Biochemist: The target is a bacterial DUF5615 domain-containing protein.

Target sequence: MVAFLIDEDMPRSTARVLREAGYAAEDVRDVGLRGHSDADVFAYAQEHSFTVITADLGFANPLTYPLGSHAGIVVVRVPNEVSVARLNDELARALEELRNEELAGLLVIVEPGRMRIRRPPGPFIG

Starting minibinder: SLRRYYYQLGYLLRILNEMRRDGALPFARKEAKLFKKLEKAVKNGDEETAKATAKAGFRVIRAYLEAKRKQ

Predicted starting complex, target first:
């Protein structure tokens, strides 16, 4: 079962909403990462095989967070005027669409009404 | 599949090189040993060892990042 680590820039309700929807989810604020850098959050997620859920586009940079190397990164891009409830609903719907996907190594961008998936290239040989 | 751990070797090597550039030699030595162990586990198809070794490698990275933050 995939487990999610919810970054600090996400609503505090997001971990609860995902848990109520049947996902394993932890908020960074509940695991001692409040105020920590993206690098700290990523290293924690790597140690514990968590898929990171964040609103920070910095996590979408494959030079910093190489595709294939992680347990998955989900970046939520919604306008500021979108309510917390709407954001959580968009996220939960995207995750349901991904229920049969192995998220490890993938970068998923969730936007209102759409989702984009970046997949790692095959291993380089030679 | 073991592809994830193969990709993790590349990431760990990059951070190991950063540790060396920063002169963080105790961290670099510990990470280099874990890198070699992970590489062997991946080559041998030993997913259990690969998982445990990768976890330990990221724990060393967390300690390194913590030490950097306090400077």
């Amino acid at each position: 079962m995939v487990a999610f680590l919810i970054d600090e820039d996400m609503p505090r309700s997001t971990a609860r909403v995902l848990r109520e929807a049947g996902y394993a989810a932890e908020d960074v604020r509940d695991v001692g990462l409040r105020g920590h850098s993206d690098a700290d959050v990523f290293a924690y997620a790597q140690e514990h095989s968590f898929t990171v859920i964040t609103a920070d586009l910095g996590f979408a940079n494959p030079l910093t967070y190489p595709l294939g190397s992680h347990a998955g990164i989900v970046v939520v891009r919604v306008p500021n005027e979108v309510s917390v409830a709407r954001l959580n609903d968009e996220l939960a719907r995207a995750l349901e669409e991904l229920r049969n996907e192995e998220l490890a190594g993938l970068l998923v961008i969730v936007e209102p009404g759409r989702m984009r998936i970046r997949r790692p290239p095959g291993p380089f040989i030679g | 599949s073991l592809r994830r751990y193969y990709y993790q070797l590349g990431y760990l090597l990059r951070i190991l090189n950063e540790m060396r550039r920063d002169g963080a030699l105790p961290f670099a030595r510990k990470e280099a040993k874990l890198f070699k162990k992970l590489e062997k586990a991946v080559k041998n198809g030993d997913e259990e060892t690969a998982k445990a070794t990768a976890k330990a490698g990221f724990r060393v990275i967390r300690a390194y990042l913590e030490a950097k933050r306090k400077q």

Structural biologist: Every structure and binding effect here is a computer prediction, not a measurement.

Biochemist: The first round mutates the binder's Arg4 to Gln and Arg59 to Leu. What happens?

Structural biologist: It scores far below the starting design, which remains the incumbent. Arg4, on helix 1, originally rests against the target's Ala71, while Arg59, on helix 3, forms a salt bridge with the target's Glu47. The variant has no reliable predicted placement. Leucine cannot pair with that acid, but this round cannot separate the two mutations.

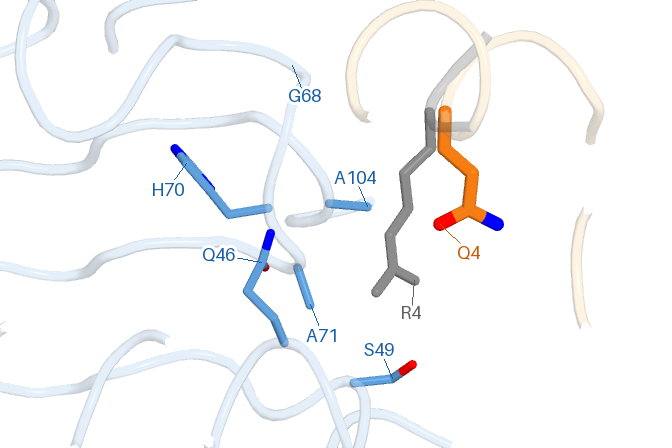
Arg4 to Gln, with the old side chain gray, the new one orange, and target residues including His70 and Ala71 blue. Dashes in these pictures mark polar contacts in a single prediction; the text follows the consensus of the predictions, so the two can differ.

Biochemist: What about the binder's Arg69 to Asp?

Structural biologist: That is inferior by the score. Arg69, near the end of helix 3, pairs with the target's Asp40. Aspartate is shorter and could repel that acid, though the variant's position is too uncertain to confirm it.

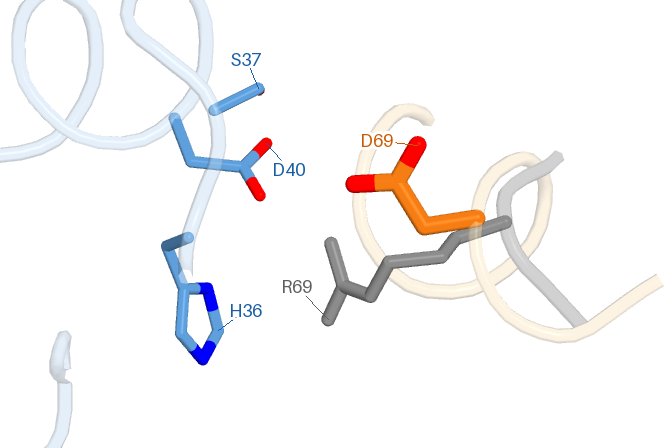
Arg69 to Asp, with target residues His36, Ser37 and Asp40.

Biochemist: And Arg4 to Tyr with Arg69 to Leu?

Structural biologist: The pair scores below the incumbent. It replaces the side chains meeting the target's Ala71 and Asp40, and no dependable new contacts emerge. Losing Arg69 may again matter, but the tyrosine could contribute.

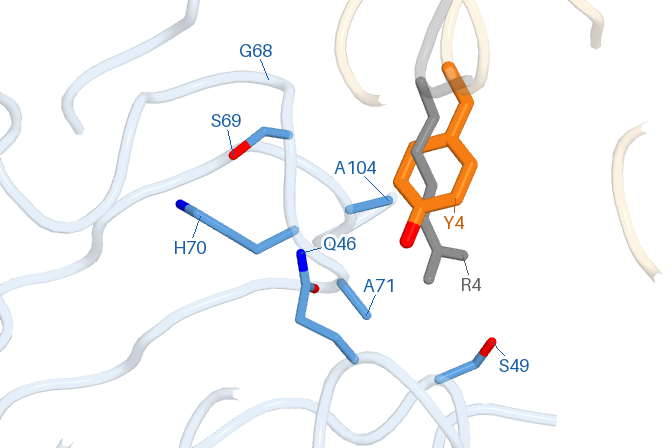
Arg4 to Tyr, with target residues including Ser69, His70 and Ala71.

Biochemist: How does the binder's Phe58 to Asp fare?

Structural biologist: By the score, it is far inferior. This helix 3 ring lies against Gln46 and Glu47 on a target helix. The variant cannot be placed confidently; presumably aspartate gives up a broad packing surface while bringing negative charge near an acid.

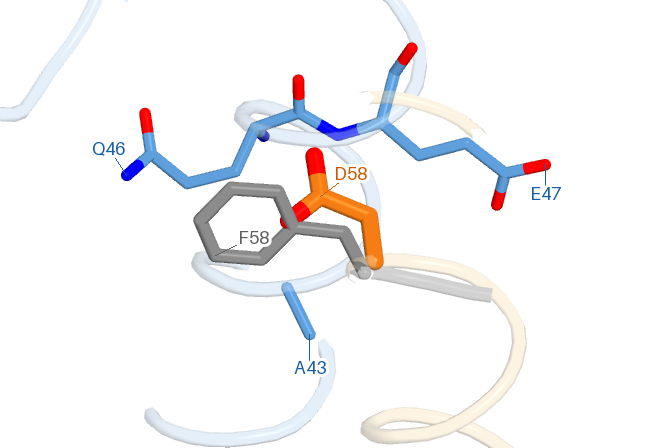
Phe58 to Asp, laid onto the earlier design's pose, with target residues Ala43, Gln46 and Glu47.

Biochemist: Next come Tyr7 to Val and Phe58 to Met in the binder.

Structural biologist: Together they score far below the incumbent. Tyr7, on helix 1, nestles against the target's loop residues Gly68, Ser69 and Pro120 and hydrogen-bonds to the backbone of its Pro121. With both rings gone, no convincing complex is predicted. Lost packing is plausible, but I cannot apportion it.

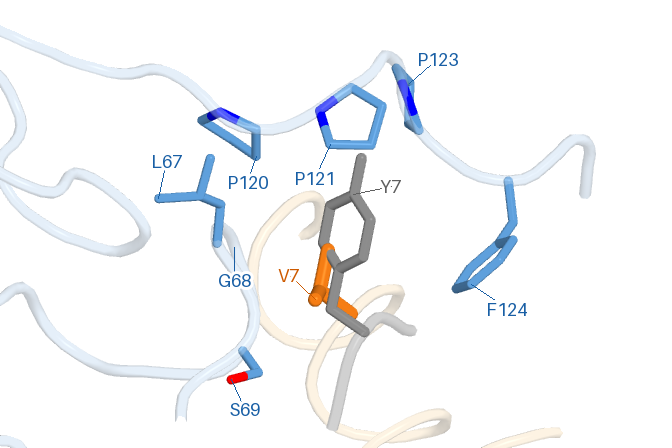
Tyr7 to Val, with target residues including Gly68, Ser69, Pro120 and Pro121.

Biochemist: What does Arg4 to Gln do alone?

Structural biologist: It scores above the starting design and becomes the incumbent. Where arginine leans on the target's Ala71, glutamine only grazes target residues Gly68 through Ala71 and Ala104. Perhaps a smaller, neutral side chain suits that loop, though such faint contacts explain little. This also points to Arg59 to Leu as the damaging mutation in the first round.

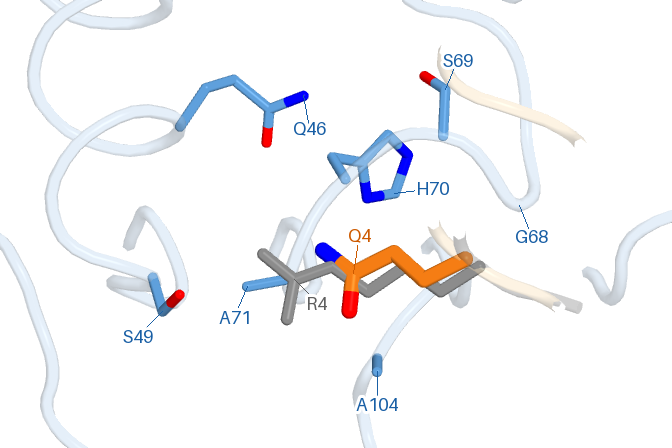
Arg4 to Gln, with target residues including Gly68, Ser69, His70, Ala71 and Ala104.

Biochemist: With Gln4 carried forward, what about Arg69 to Gly?

Structural biologist: It scores below the incumbent. Arg69 now lies against the target's His36, and glycine keeps no lasting contact. Removing the side chain probably costs that packing, and glycine may also loosen the helix end.

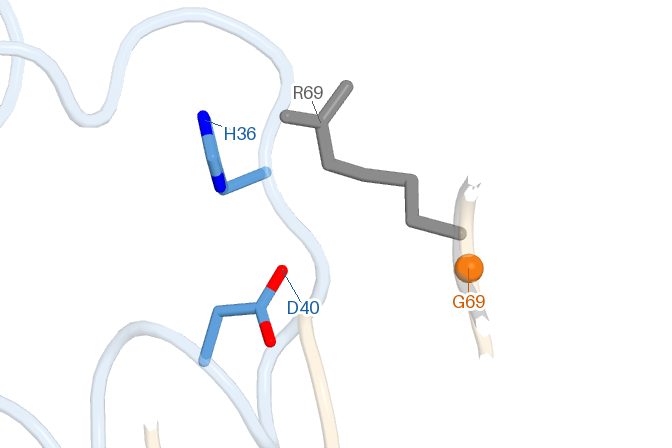
Arg69 to Gly, with target residues His36 and Asp40.

Biochemist: And the binder's Tyr11 to Leu with Lys55 to Leu?

Structural biologist: That combination is far inferior by the score. Tyr11, on helix 1, meets the target's Phe42 and Pro66, natural partners for an aromatic ring. Lys55, on helix 3, lies against the target's Glu47. The leucines' contacts cannot be predicted reliably, so either the lost ring or the lost charge could be responsible.

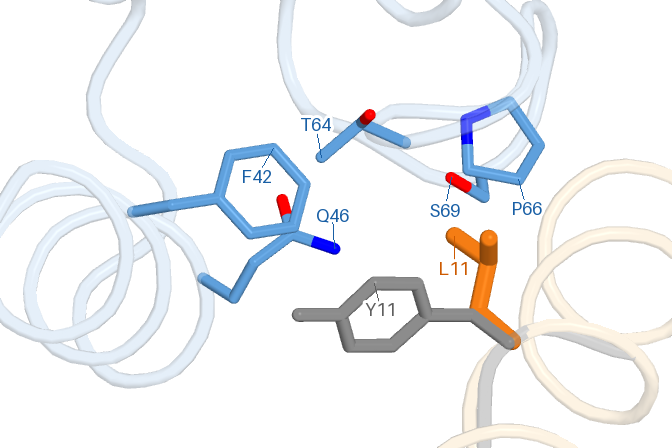
Tyr11 to Leu, laid onto the earlier design's pose, with target residues including Phe42 and Pro66.

Biochemist: Suppose Tyr11 to Leu comes with Arg59 to Leu instead?

Structural biologist: Again the variant scores far below the incumbent. It lacks both the ring against the target's Phe42 and Pro66 and a charge paired with its Glu47, and finds no clear placement. Since Arg59 to Leu already appears harmful, Tyr11's own importance stays unresolved.

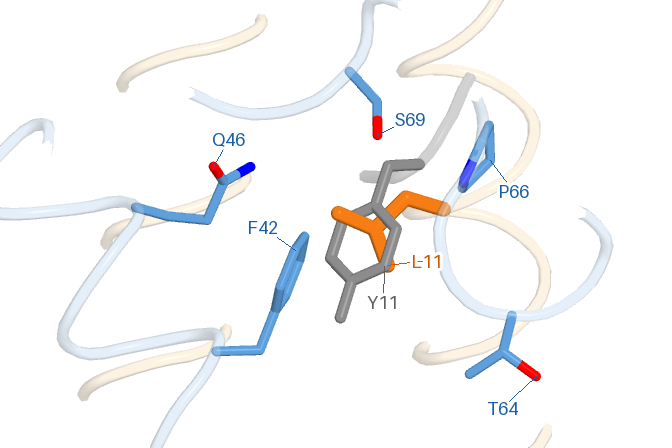
Tyr11 to Leu, with target residues including Phe42, Thr64 and Pro66.

Biochemist: What comes of Gln4 to His with Arg69 to Leu?

Structural biologist: The result is inferior by the score. Gln4 skims the target loop around His70, and Arg69 touches the target's His36; where their replacements sit is uncertain. Every variant lacking Arg69 has lost ground, which casts suspicion on the leucine without clearing the histidine.

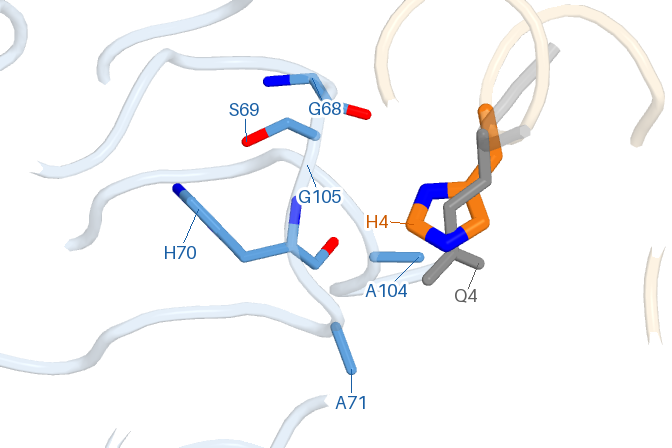
Gln4 to His, with target residues including Ser69, His70 and Ala71.

Biochemist: How about the binder's Arg14 to Met?

Structural biologist: That single mutation scores far below the incumbent. From helix 1, Arg14 hydrogen-bonds to the backbone of the target's Leu63 and Thr64. Methionine is also long, but its side chain cannot donate those bonds, which may be why no trustworthy complex emerges.

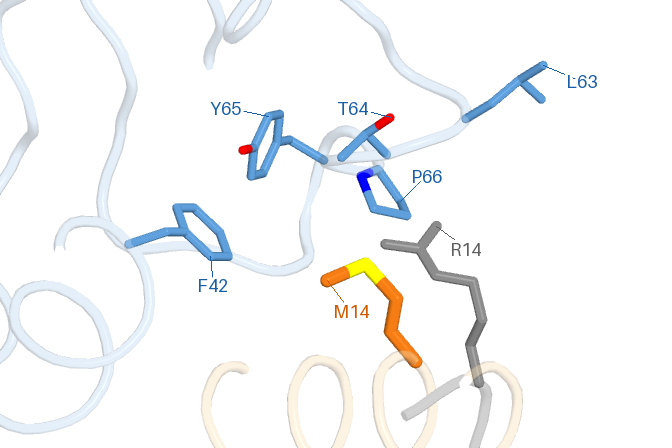
Arg14 to Met, with target residues including Leu63 and Thr64.

Biochemist: And Arg59 to Lys?

Structural biologist: Lysine scores below arginine. It still touches the target's Glu47, but the salt bridge disappears. Positive charge alone seems insufficient; arginine's longer reach and broader tip may fit better.

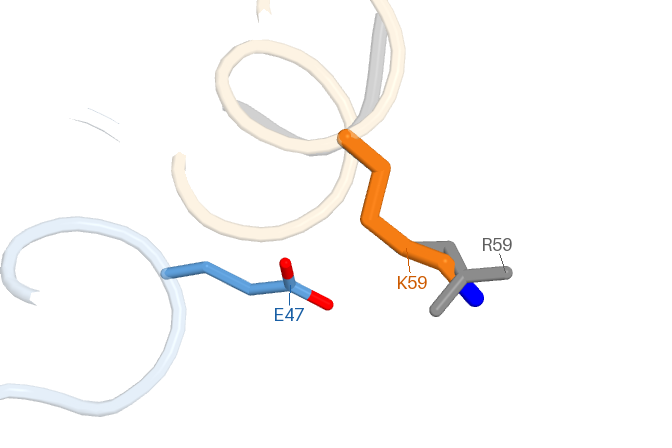
Arg59 to Lys, with the target's Glu47.

Biochemist: What does Phe58 to Met do by itself?

Structural biologist: It is far inferior by the score. The ring's packing against the target's Gln46 and Glu47 gives way to an uncertain arrangement. Since both aspartate and methionine fare badly, I infer that the flat aromatic shape matters beyond simple hydrophobicity.

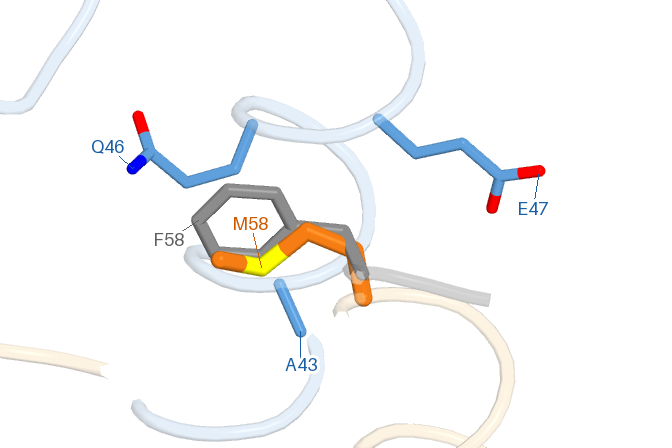
Phe58 to Met, with target residues Ala43, Gln46 and Glu47.

Biochemist: What about the binder's Ala54 to Ser?

Structural biologist: It is superior by the score and takes over as incumbent. Neither residue at this helix 3 position keeps in touch with the target. Elsewhere, the binder's Tyr7 gains a hydrogen bond to the backbone of the target's Gly122, and Phe58 gains packing against the target's Ala43. The effect looks indirect, perhaps a subtle change in how the helices sit.

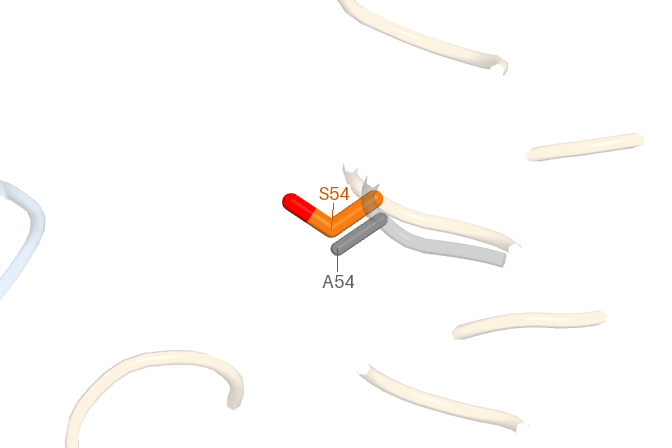
Ala54 to Ser, with no target residue close enough to be drawn.

Biochemist: With Gln4 and Ser54 in place, how do Arg14 to Leu and Arg59 to Lys fare?

Structural biologist: They score far below the incumbent. The arginines bond to the target's Leu63 and Thr64 backbone and its Glu47, respectively, while the variant has no credible docking. Lysine already hurts alone, and leucine's inability to make those backbone bonds probably adds to the loss.

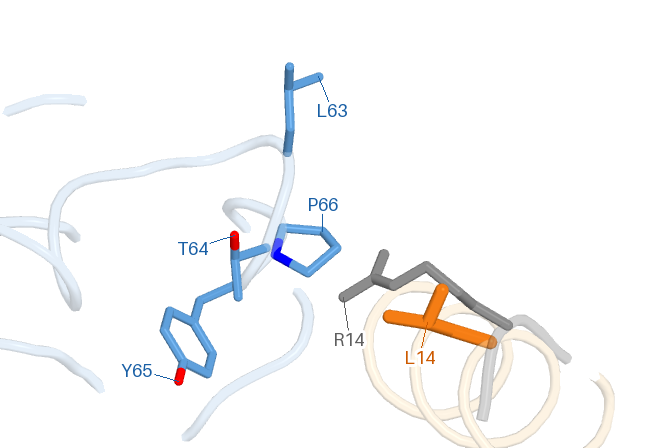
Arg14 to Leu, laid onto the earlier design's pose, with target residues Leu63 through Pro66.

Biochemist: And the binder's Tyr5 to Pro with Glu31 to Gln?

Structural biologist: This pair scores above the incumbent and is kept. Neither position, on helices 1 and 2 respectively, holds a target contact before or after. Elsewhere, the binder's Gln4 settles against the target's Ser69, Lys55 hydrogen-bonds to the target's Ser49, and Phe58 reaches the target's Phe42. The Tyr7 bond to target Gly122 and the Arg59 salt bridge to target Glu47 disappear, so that bridge alone cannot explain arginine's advantage. Proline might reshape the start of helix 1, but neither mutation can be credited separately.

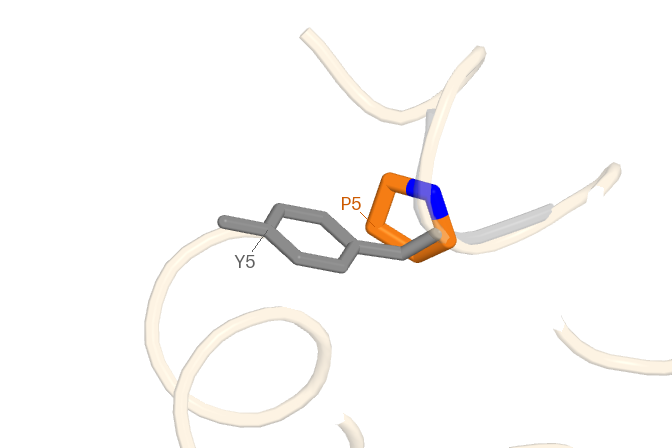
Tyr5 to Pro, with no target residue near enough to be drawn.

Biochemist: Which design is best overall?

Structural biologist: The one carrying Arg4 to Gln, Tyr5 to Pro, Glu31 to Gln and Ala54 to Ser. It scores far above the start, and its interface is predicted with confidence.

Final sequence: SLRQPYYQLGYLLRILNEMRRDGALPFARKQAKLFKKLEKAVKNGDEETAKATSKAGFRVIRAYLEAKRKQ

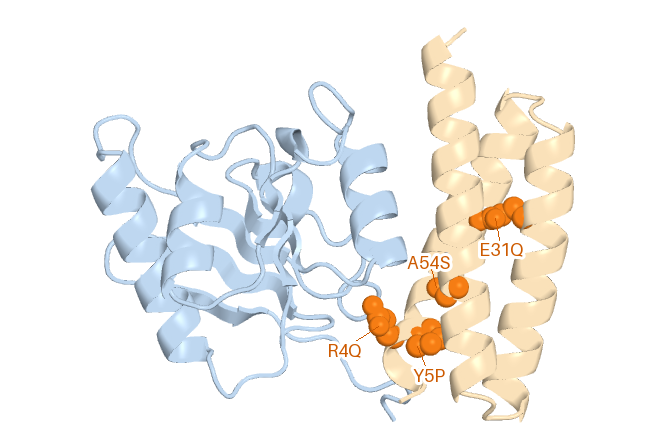
The whole final complex, with the target pale blue, the binder pale orange and side chains that differ from the start as orange spheres.

Biochemist: So what does this target want from a binder?

Structural biologist: On helix 1, the predictions favor hydrogen-bond donors and rings facing the target's loops. Arg14, bonding to the target's Leu63 and Thr64 backbone, is best supported, and glutamine is preferred to arginine at position 4. Tyr7 and Tyr11 lie against target prolines and their neighbors, though neither is mutated alone.

On helix 3, they favor aromatic Phe58 against the target's Phe42, Ala43, Gln46 and Glu47, with Arg59 beside its Glu47 and Arg69 by its His36. The binder's Lys55 and Arg62 add positive charge around that glutamate, although their individual contributions are untested.

They disfavor replacing the Phe58 ring, swapping Arg14 or Arg59 for hydrophobic residues, putting even lysine at 59, and putting aspartate or glycine at 69. Predicted binding improves when those anchors stay and the mutations fall at the rim of the interface or outside it.